The target was the PI-PLC X-box domain of mouse inactive phospholipase C-like protein 2. Its site was a patch of helices and neighbouring loops, where aromatic side chains lay among charged ones. The binder was an antibody Fv. All structures and binding effects described here were predicted by computation, and none was measured.

Target sequence: QDMKQPLSHYFINSSHNTYLIEDQFRGPSDITGYIRALKMGCRSVELDVWDGPDNEPVIYTGHTMTSQIVFRSVIDIINKYAFFASEYPLILCLENHCSIKQQKVMVQHMKKILGDKLYTTSPNMEESYLPSPDVLKGKILIKAK

Starting design: VH: QVQLQESGPGLVKPSETLSLTCTVSGFSTDPLVIHWVRQAPGKGLEWLGVIIEDGDKGYNTPFTSRLTISVDTSKNQFSLKLSSVTAADTAVYYCARQLAGLIRHWGQGTLVTVSS VL: EIVLTQSPDFQSVTPKEKVTITCRASQSVGNNLHWYQQKPDQSPKLLIKHASELMSGIPSRFSGSGSGTDFTLTINSLEAEDAATYYCQQLGLLSSTFGQGTKLEIK

This is the structural model for those sequences.
Amino acid sequence: QDMKQPLSHYFINSSHNTYLIEDQFRGPSDITGYIRALKMGCRSVELDVWDGPDNEPVIYTGHTMTSQIVFRSVIDIINKYAFFASEYPLILCLENHCSIKQQKVMVQHMKKILGDKLYTTSPNMEESYLPSPDVLKGKILIKAK
Amino acid sequence: QVQLQESGPGLVKPSETLSLTCTVSGFSTDPLVIHWVRQAPGKGLEWLGVIIEDGDKGYNTPFTSRLTISVDTSKNQFSLKLSSVTAADTAVYYCARQLAGLIRHWGQGTLVTVSS
Amino acid sequence: EIVLTQSPDFQSVTPKEKVTITCRASQSVGNNLHWYQQKPDQSPKLLIKHASELMSGIPSRFSGSGSGTDFTLTINSLEAEDAATYYCQQLGLLSSTFGQGTKLEIK
Repeated sequence: QDMKQPLSHYFINSSHNTYLIEDQFRGPSDITGYIRALKMGCRSVELDVWDGPDNEPVIYTGHTMTSQIVFRSVIDIINKYAFFASEYPLILCLENHCSIKQQKVMVQHMKKILGDKLYTTSPNMEESYLPSPDVLKGKILIKAK
Repeated sequence: QVQLQESGPGLVKPSETLSLTCTVSGFSTDPLVIHWVRQAPGKGLEWLGVIIEDGDKGYNTPFTSRLTISVDTSKNQFSLKLSSVTAADTAVYYCARQLAGLIRHWGQGTLVTVSS
Repeated sequence: EIVLTQSPDFQSVTPKEKVTITCRASQSVGNNLHWYQQKPDQSPKLLIKHASELMSGIPSRFSGSGSGTDFTLTINSLEAEDAATYYCQQLGLLSSTFGQGTKLEIK
């Protein structure tokens, strides 16, 4: 029933760190922090994703049970604000702690909500090659941590 | 794609309030960000303020006491009100859309004359 | 408050000459400095974004340079259609400033 790493078709190789991590936003305690970071031009957002109730993944911040946000809600915000301040690619750095069951839910949300903004690797693309930021304008890239 | 049209009265009396509407048509999946810019006859561009569809806004400092910018999201209409006008407020008024951090799309502008 | 000062205010130029327009910011704006062209009775048109990035469809005779506080717009062989007023602009999250403008006319 399990696909081999359901996120593998969307991840960029970590050796392609051509995008600056100085602009990385490390997740707030609530949704408005994501909105603020994207409005300010942040091009990298870290999501620490865990299994949540009712088969819905959640994002923990601050390593406490009281600081969780529904994953889908953050993806909605990313879809709306990703290119508010910049046309250059946005990198989602996923720290995935989900079961395989909820990883499938994560993929479903990202595909449905992000649509054409979501970058997919070409079957023929070599791992040592990543298009320039210019070619990736308007794209959201998934990076494994 | 997105199109912008300024509208409002072309003549306003001194001491009254200048009121303009920018109507935004066309489809956009991103939040609308609308700037107001004016240009007195024969003069340069003067930035007045900006509003994001979510309500966040900023004004040019000299105008903070007289200027109100607002949005009606149900109608895709952005409004400008400038109170206590004088002849110095005679100008062509533009609304302009910010996209991806840049002002890319401008309305055609509307001339407002302040005169008795 | 950021003030942008352009130089010159006005220049009458001969076709095919190189034209240089400067913009000085009262404090650093990084590369958040953009150039506009405005012809009579028209809305402004964005020429160059982020100090040096030429917009699509703009002739290559236009170029921009600078960062921080000192910026330059260059027209490398003026053509008659380039007669216009040019503005620099800084654009922040909820704020912006335009320079006073530089008018170019053809001799």

Binder residues carry the prefix H: for the heavy chain or L: for the light chain, and unprefixed residues belong to the target. Numbering is sequential along each chain and follows no antibody scheme. Each round mutated the best design so far, called the template.

In the starting model, H:V33 and H:I52 rested against F84, whose backbone was hydrogen-bonded to that of H:G101. H:D54 and H:D56 formed salt bridges with K39, which also touched L:L93, while H:P31 lay on K80 and Y81. E87 touched H:A100 and paired with the framework residue L:K49, itself close to the like charge of K137. L:E53 was hydrogen-bonded to Y88.

In round 1, the H:S28T variant's predicted recognition of the target was about equal to the template's. Neither serine nor threonine held a lasting target contact at this CDR-H1 position, so the added methyl group presumably had nothing to engage. A salt bridge appeared elsewhere, between H:E53 and K80, without evident benefit. The starting design remained the template.

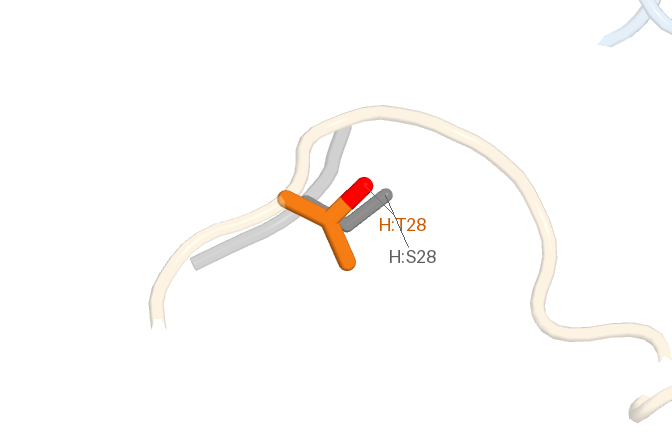
H:S28T is shown with the old side chain gray and the new one orange; target residues, blue in the close-ups, are too distant to be drawn here. Each close-up shows one of several predicted models, with close polar atoms joined by dashes; the text goes by what most predictions agree on, which may be fewer bonds.

The H:D54M variant of round 2 probably bound the target far worse. In CDR-H2, the aspartate had paired with K39 and hydrogen-bonded to Y81. With methionine, the Fv could not be placed reliably on the target. An uncharged thioether is a poor substitute for a carboxylate in either interaction, which likely explained the loss. The mutation was dropped.

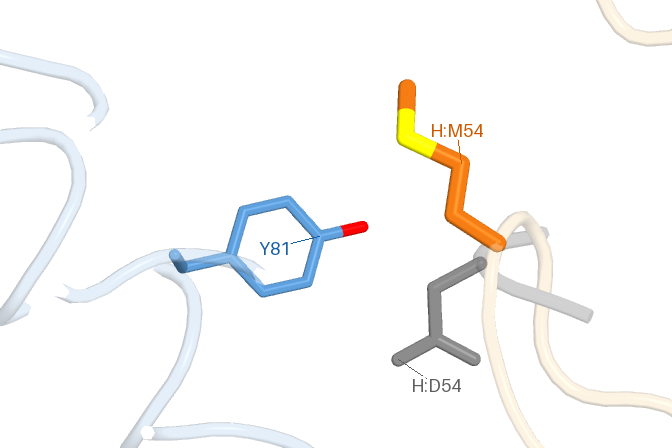
H:D54M is shown near target Y81, with the old binder laid onto the new pose.

In silico, the affinity of round 3's H:D56S variant declined relative to the template. This CDR-H2 aspartate had also formed a salt bridge with K39, whereas the shorter, neutral serine only grazed the lysine. The H:E53 bridge to K80 appeared again but did not make up the difference. Polarity without charge seemed insufficient here, and H:D56 was kept.

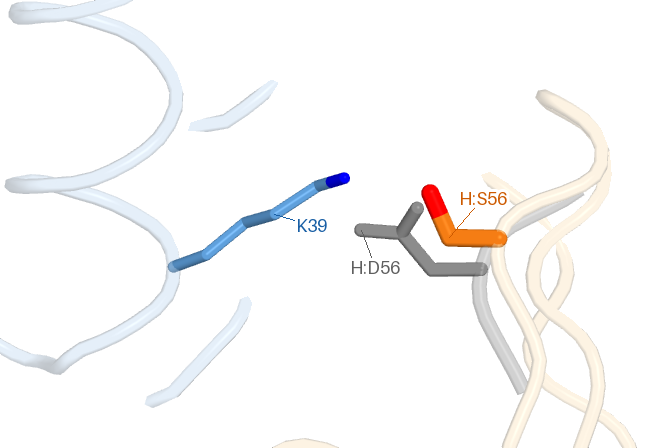
H:D56S is shown with target K39.

Owing to L:L93P, the modelled complex weakened in round 4. The CDR-L3 leucine had leaned on K39, and the proline met M40 instead. Proline has less reach and restricts the backbone, either of which could have spoiled the fit against the hydrocarbon stem of the lysine. New salt bridges from H:E53 to K80 and from L:E53 to K137 did not rescue the variant, and it was set aside.

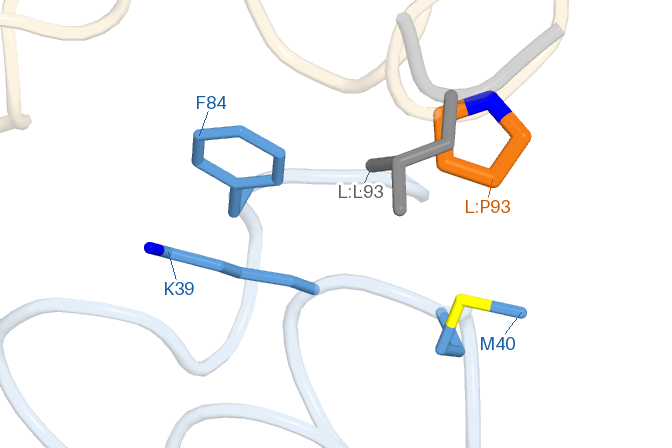
L:L93P is shown with target K39, M40 and F84.

Round 5 // H:A100G // probably a worse binder. The CDR-H3 alanine had sat against E87. Glycine gave up that contact and made a backbone hydrogen bond with F83. Elsewhere, H:Q98 bonded to the F84 backbone, L:E53 paired with K137 and L:L93 reached F84. Given these gains, the contacts did not readily explain the decline, although the missing methyl group or a more flexible loop may have contributed. Alanine stayed.

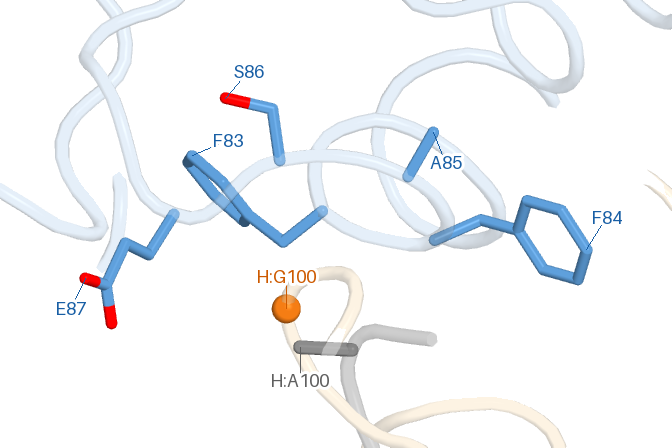
H:A100G is shown with the target stretch from F83 to E87.

Round 6 examined H:G101I. Predicted binding was greatly diminished by it. The glycine had joined CDR-H3 to F84 through a main-chain hydrogen bond, and the isoleucine variant yielded no trustworthy bound arrangement. Such a close approach between backbones probably left no room for a branched side chain, or required a conformation that glycine adopts more easily. The template was unchanged.

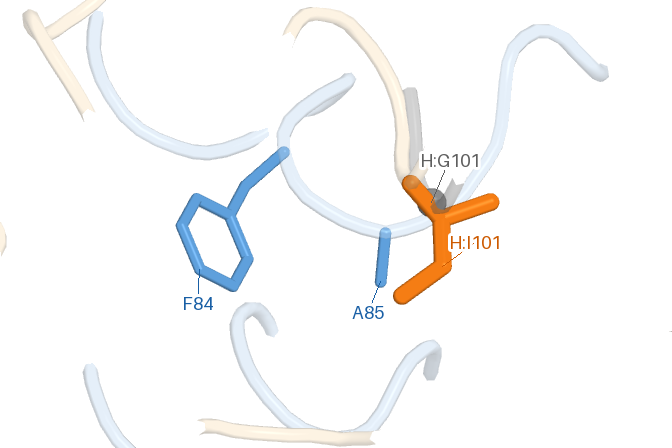
H:G101I is shown with target F84 and A85.

In the H:G101W/L:E53M variant of round 7, computed recognition of the target was far poorer than in the template. H:G101 had bonded to the F84 backbone and L:E53, in CDR-L2, to Y88, but the new model was too uncertain for contacts to be assigned. Replacing the glycine was a plausible cause in light of round 6, though the effects of the two mutations could not be separated. Neither was kept.

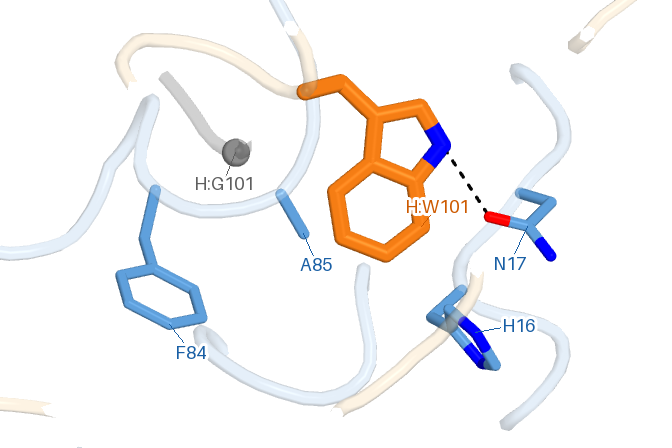
H:G101W is shown with target H16, N17, F84 and A85.

The H:D56Y variant of round 8 probably bound far worse. Where aspartate had held K39 in a salt bridge, tyrosine left the complex without a dependable geometry. Both serine and tyrosine removed the negative charge, and the heavier penalty here suggested that a bulky ring was also hard to accommodate. Aspartate was again retained.

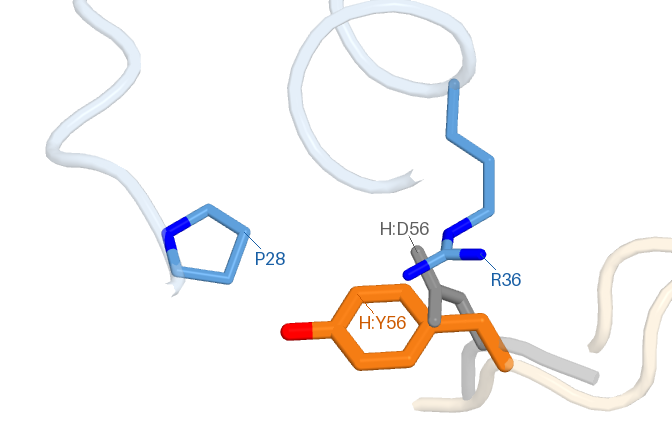
H:D56Y is shown with target P28 and R36, with the old binder laid onto the new pose.

In silico, the affinity of round 9's H:A100R variant improved slightly over the template. Arginine preserved the alanine's contact with E87 and extended to F83. Around it, H:P31 reached F84, H:E53 paired with K80 and H:R104 paired with E87. The new arginine formed no salt bridge itself, so the small gain may have come from broader packing or from these neighbouring adjustments. This variant became the template.

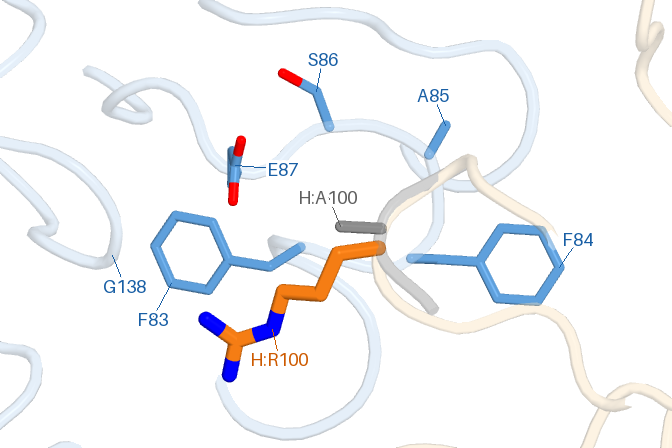
H:A100R is shown with target F83 to E87 and G138.

Owing to H:Q98F, the modelled complex strengthened in round 10. The CDR-H3 glutamine had only brushed F84, whereas phenylalanine packed against it. L:L93 also came into contact with F84, and H:R100 gained a backbone hydrogen bond to it. Exchanging a polar amide for an aromatic ring likely gave the target's phenylalanine a more complete hydrophobic pocket. The mutation was carried forward.

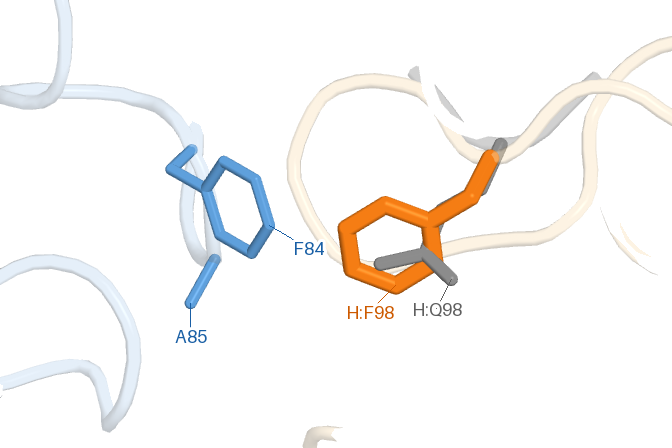
H:Q98F is shown with target F84 and A85.

Round 11 // H:I52V/L:L93Y // probably a better binder. In CDR-H2, H:I52 had been touching K39 and F84, and the smaller valine kept only F84. The tyrosine at L:93 lay against K39, M40 and F84, as the leucine had, while H:R100 slipped away from E87. A broader ring may have covered that surface better, or the valine may have eased crowding, but neither mutation was tested alone. Both entered the template.

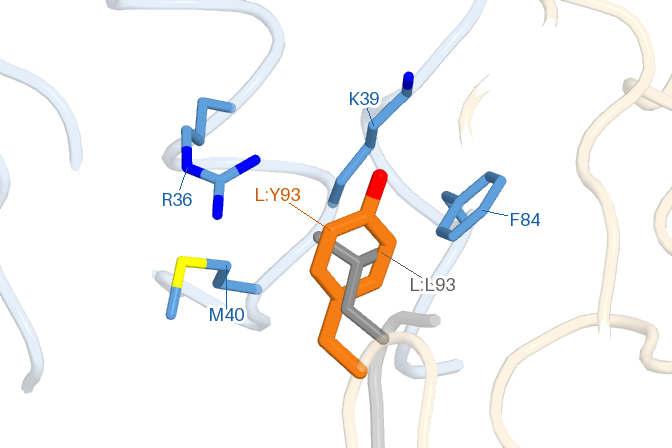
L:L93Y is shown with target R36, K39, M40 and F84.

Round 12 examined H:R100F. Predicted binding was slightly diminished by it. Phenylalanine maintained the packing on F83 but lacked the arginine's backbone hydrogen bond to F84. A hydrogen bond from H:D54 to Y81 returned and H:D56 gained a salt bridge with R36, without offsetting the loss. The fit of the loop backbone may have mattered more here than an aromatic side chain. Arginine stayed.

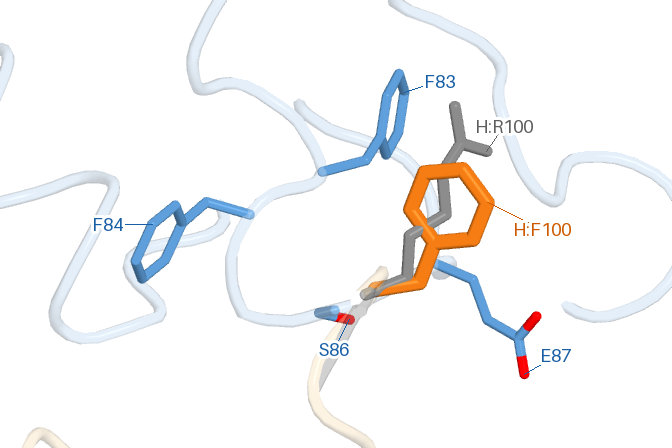
H:R100F is shown with target F83, F84, S86 and E87.

In the H:P31V variant of round 13, computed recognition of the target was slightly improved over the template. Valine preserved the CDR-H1 proline's packing on K80, Y81 and F84 and added a backbone hydrogen bond with K80. Nearby, H:T29 hydrogen-bonded to K117 and H:D30 formed a salt bridge with it. H:D54 regained Y81, while H:R100 stopped packing on F83. Removing proline frees a backbone NH and relaxes the chain, which may have let the loop settle closer. The variant became the template.

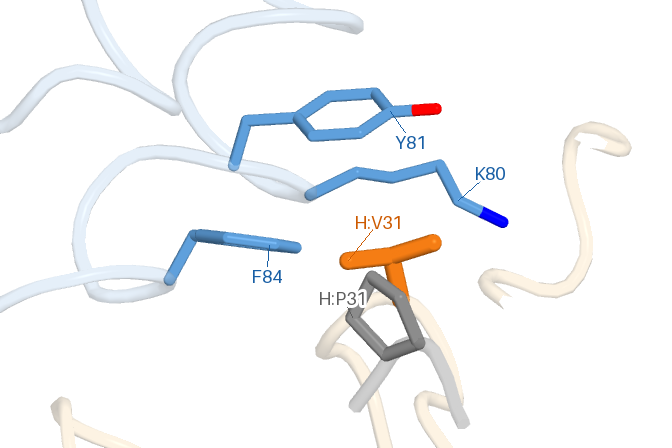
H:P31V is shown with target K80, Y81 and F84.

The H:V31Y/H:L99I variant of round 14 probably bound far worse. Tyrosine still lay on K80, Y81 and F84 and hydrogen-bonded to Y81, but the backbone bond to K80 was gone. So were the links from H:T29 and H:D30 to K117 and from H:D54 to Y81. In CDR-H3, H:L99 had skimmed F83 and F84, and isoleucine made no persistent contact. Added packing of H:F98 on A85 and H:R100 on F83, and a hydrogen bond from L:Y93 to K39, did not compensate. The large ring may have displaced CDR-H1, though the isoleucine could also have disturbed CDR-H3. Both mutations were dropped.

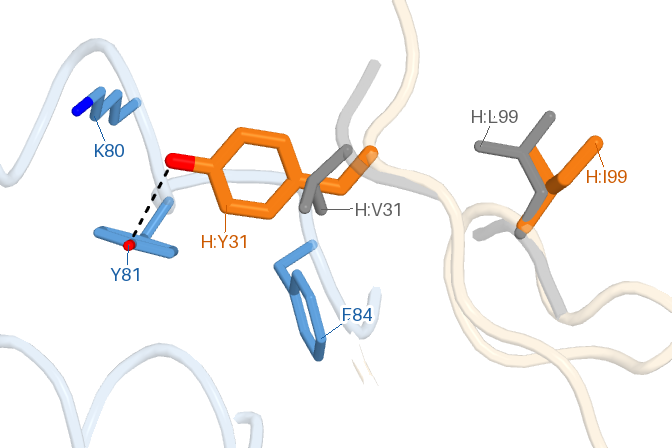
H:V31Y/H:L99I is shown with target K80, Y81 and F84, with the old binder laid onto the new pose.

In silico, the affinity of round 15's H:R100A variant was on par with the template. By now the arginine was bonded to F83 through its backbone and rested on S86 and E87, and alanine did the same. L:E53 also picked up a contact with Q1. The long side chain thus seemed dispensable in this setting, despite its small advantage in round 9. The template kept arginine.

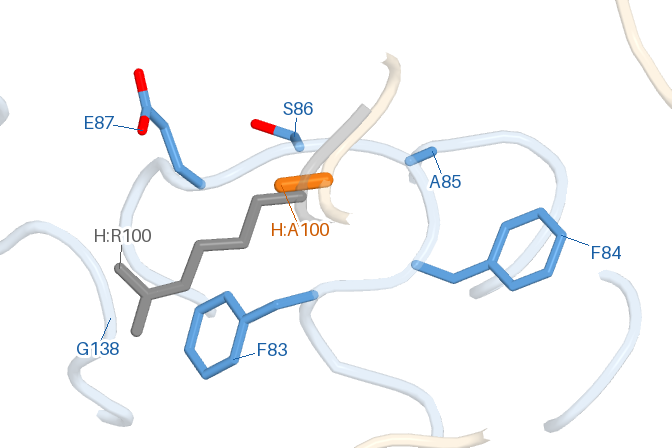
H:R100A is shown with target F83 to E87 and G138.

Owing to H:F98R/H:R100A, the modelled complex weakened in round 16. H:F98 had packed against F84, whereas arginine there found no stable partner on the target. Alanine at H:100 retained the F83 backbone bond and the E87 contact but not S86, and L:Y93 lost M40. Since H:R100A alone had been neutral, the decline pointed to H:F98R, which likely put a charge where F84 favoured a nonpolar neighbour. The variant was not adopted.

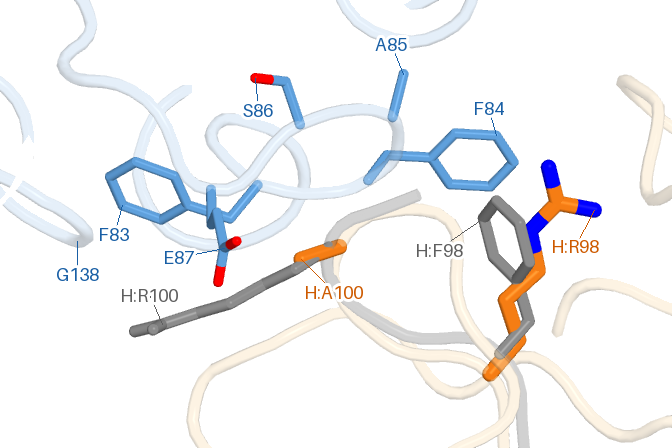
H:F98R/H:R100A is shown with target F83 to E87 and G138.

The best design overall was the template from round 13, carrying H:P31V/H:I52V/H:Q98F/H:A100R/L:L93Y. It was predicted to bind far better than the starting design, and its interface was modelled with confidence.

Final design: VH: QVQLQESGPGLVKPSETLSLTCTVSGFSTDVLVIHWVRQAPGKGLEWLGVIVEDGDKGYNTPFTSRLTISVDTSKNQFSLKLSSVTAADTAVYYCARFLRGLIRHWGQGTLVTVSS VL: EIVLTQSPDFQSVTPKEKVTITCRASQSVGNNLHWYQQKPDQSPKLLIKHASELMSGIPSRFSGSGSGTDFTLTINSLEAEDAATYYCQQLGYLSSTFGQGTKLEIK

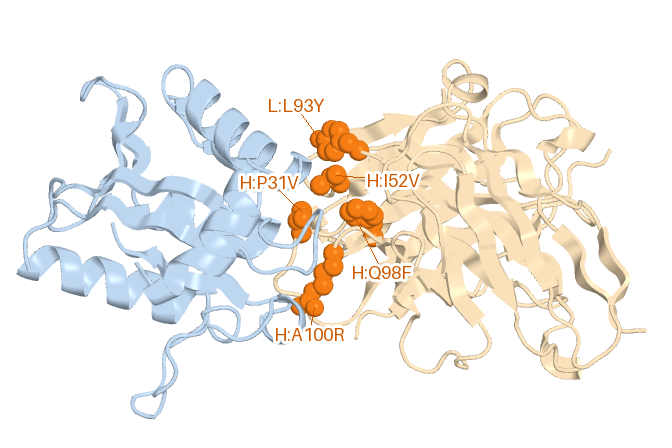
The whole final complex is shown with the target pale blue, the binder pale orange and the side chains that differ from the start as orange spheres.

The predictions favoured a binder that surrounded F84 with nonpolar surface. Phenylalanine at H:98 gave the clearest single gain, alongside valines at H:31, H:33 and H:52 and a tyrosine at L:93 that also covered K39 and M40. The choices at H:52 and L:93 were supported only as a pair. Around this core, the models favoured aspartates at H:54 and H:56 facing K39, and glycine at H:101 against the F84 backbone. H:100 accepted arginine or alanine. Further charge pairs, not tested directly, linked H:D30 to K117, H:E53 to K80, and H:R104 and L:K49 to E87.

The predictions argued against removing the acids facing K39, adding bulk at H:101, or placing arginine at H:98, proline at L:93 or glycine at H:100, where phenylalanine was also mildly disfavoured. Tyrosine at H:31 combined with isoleucine at H:99 was strongly disfavoured.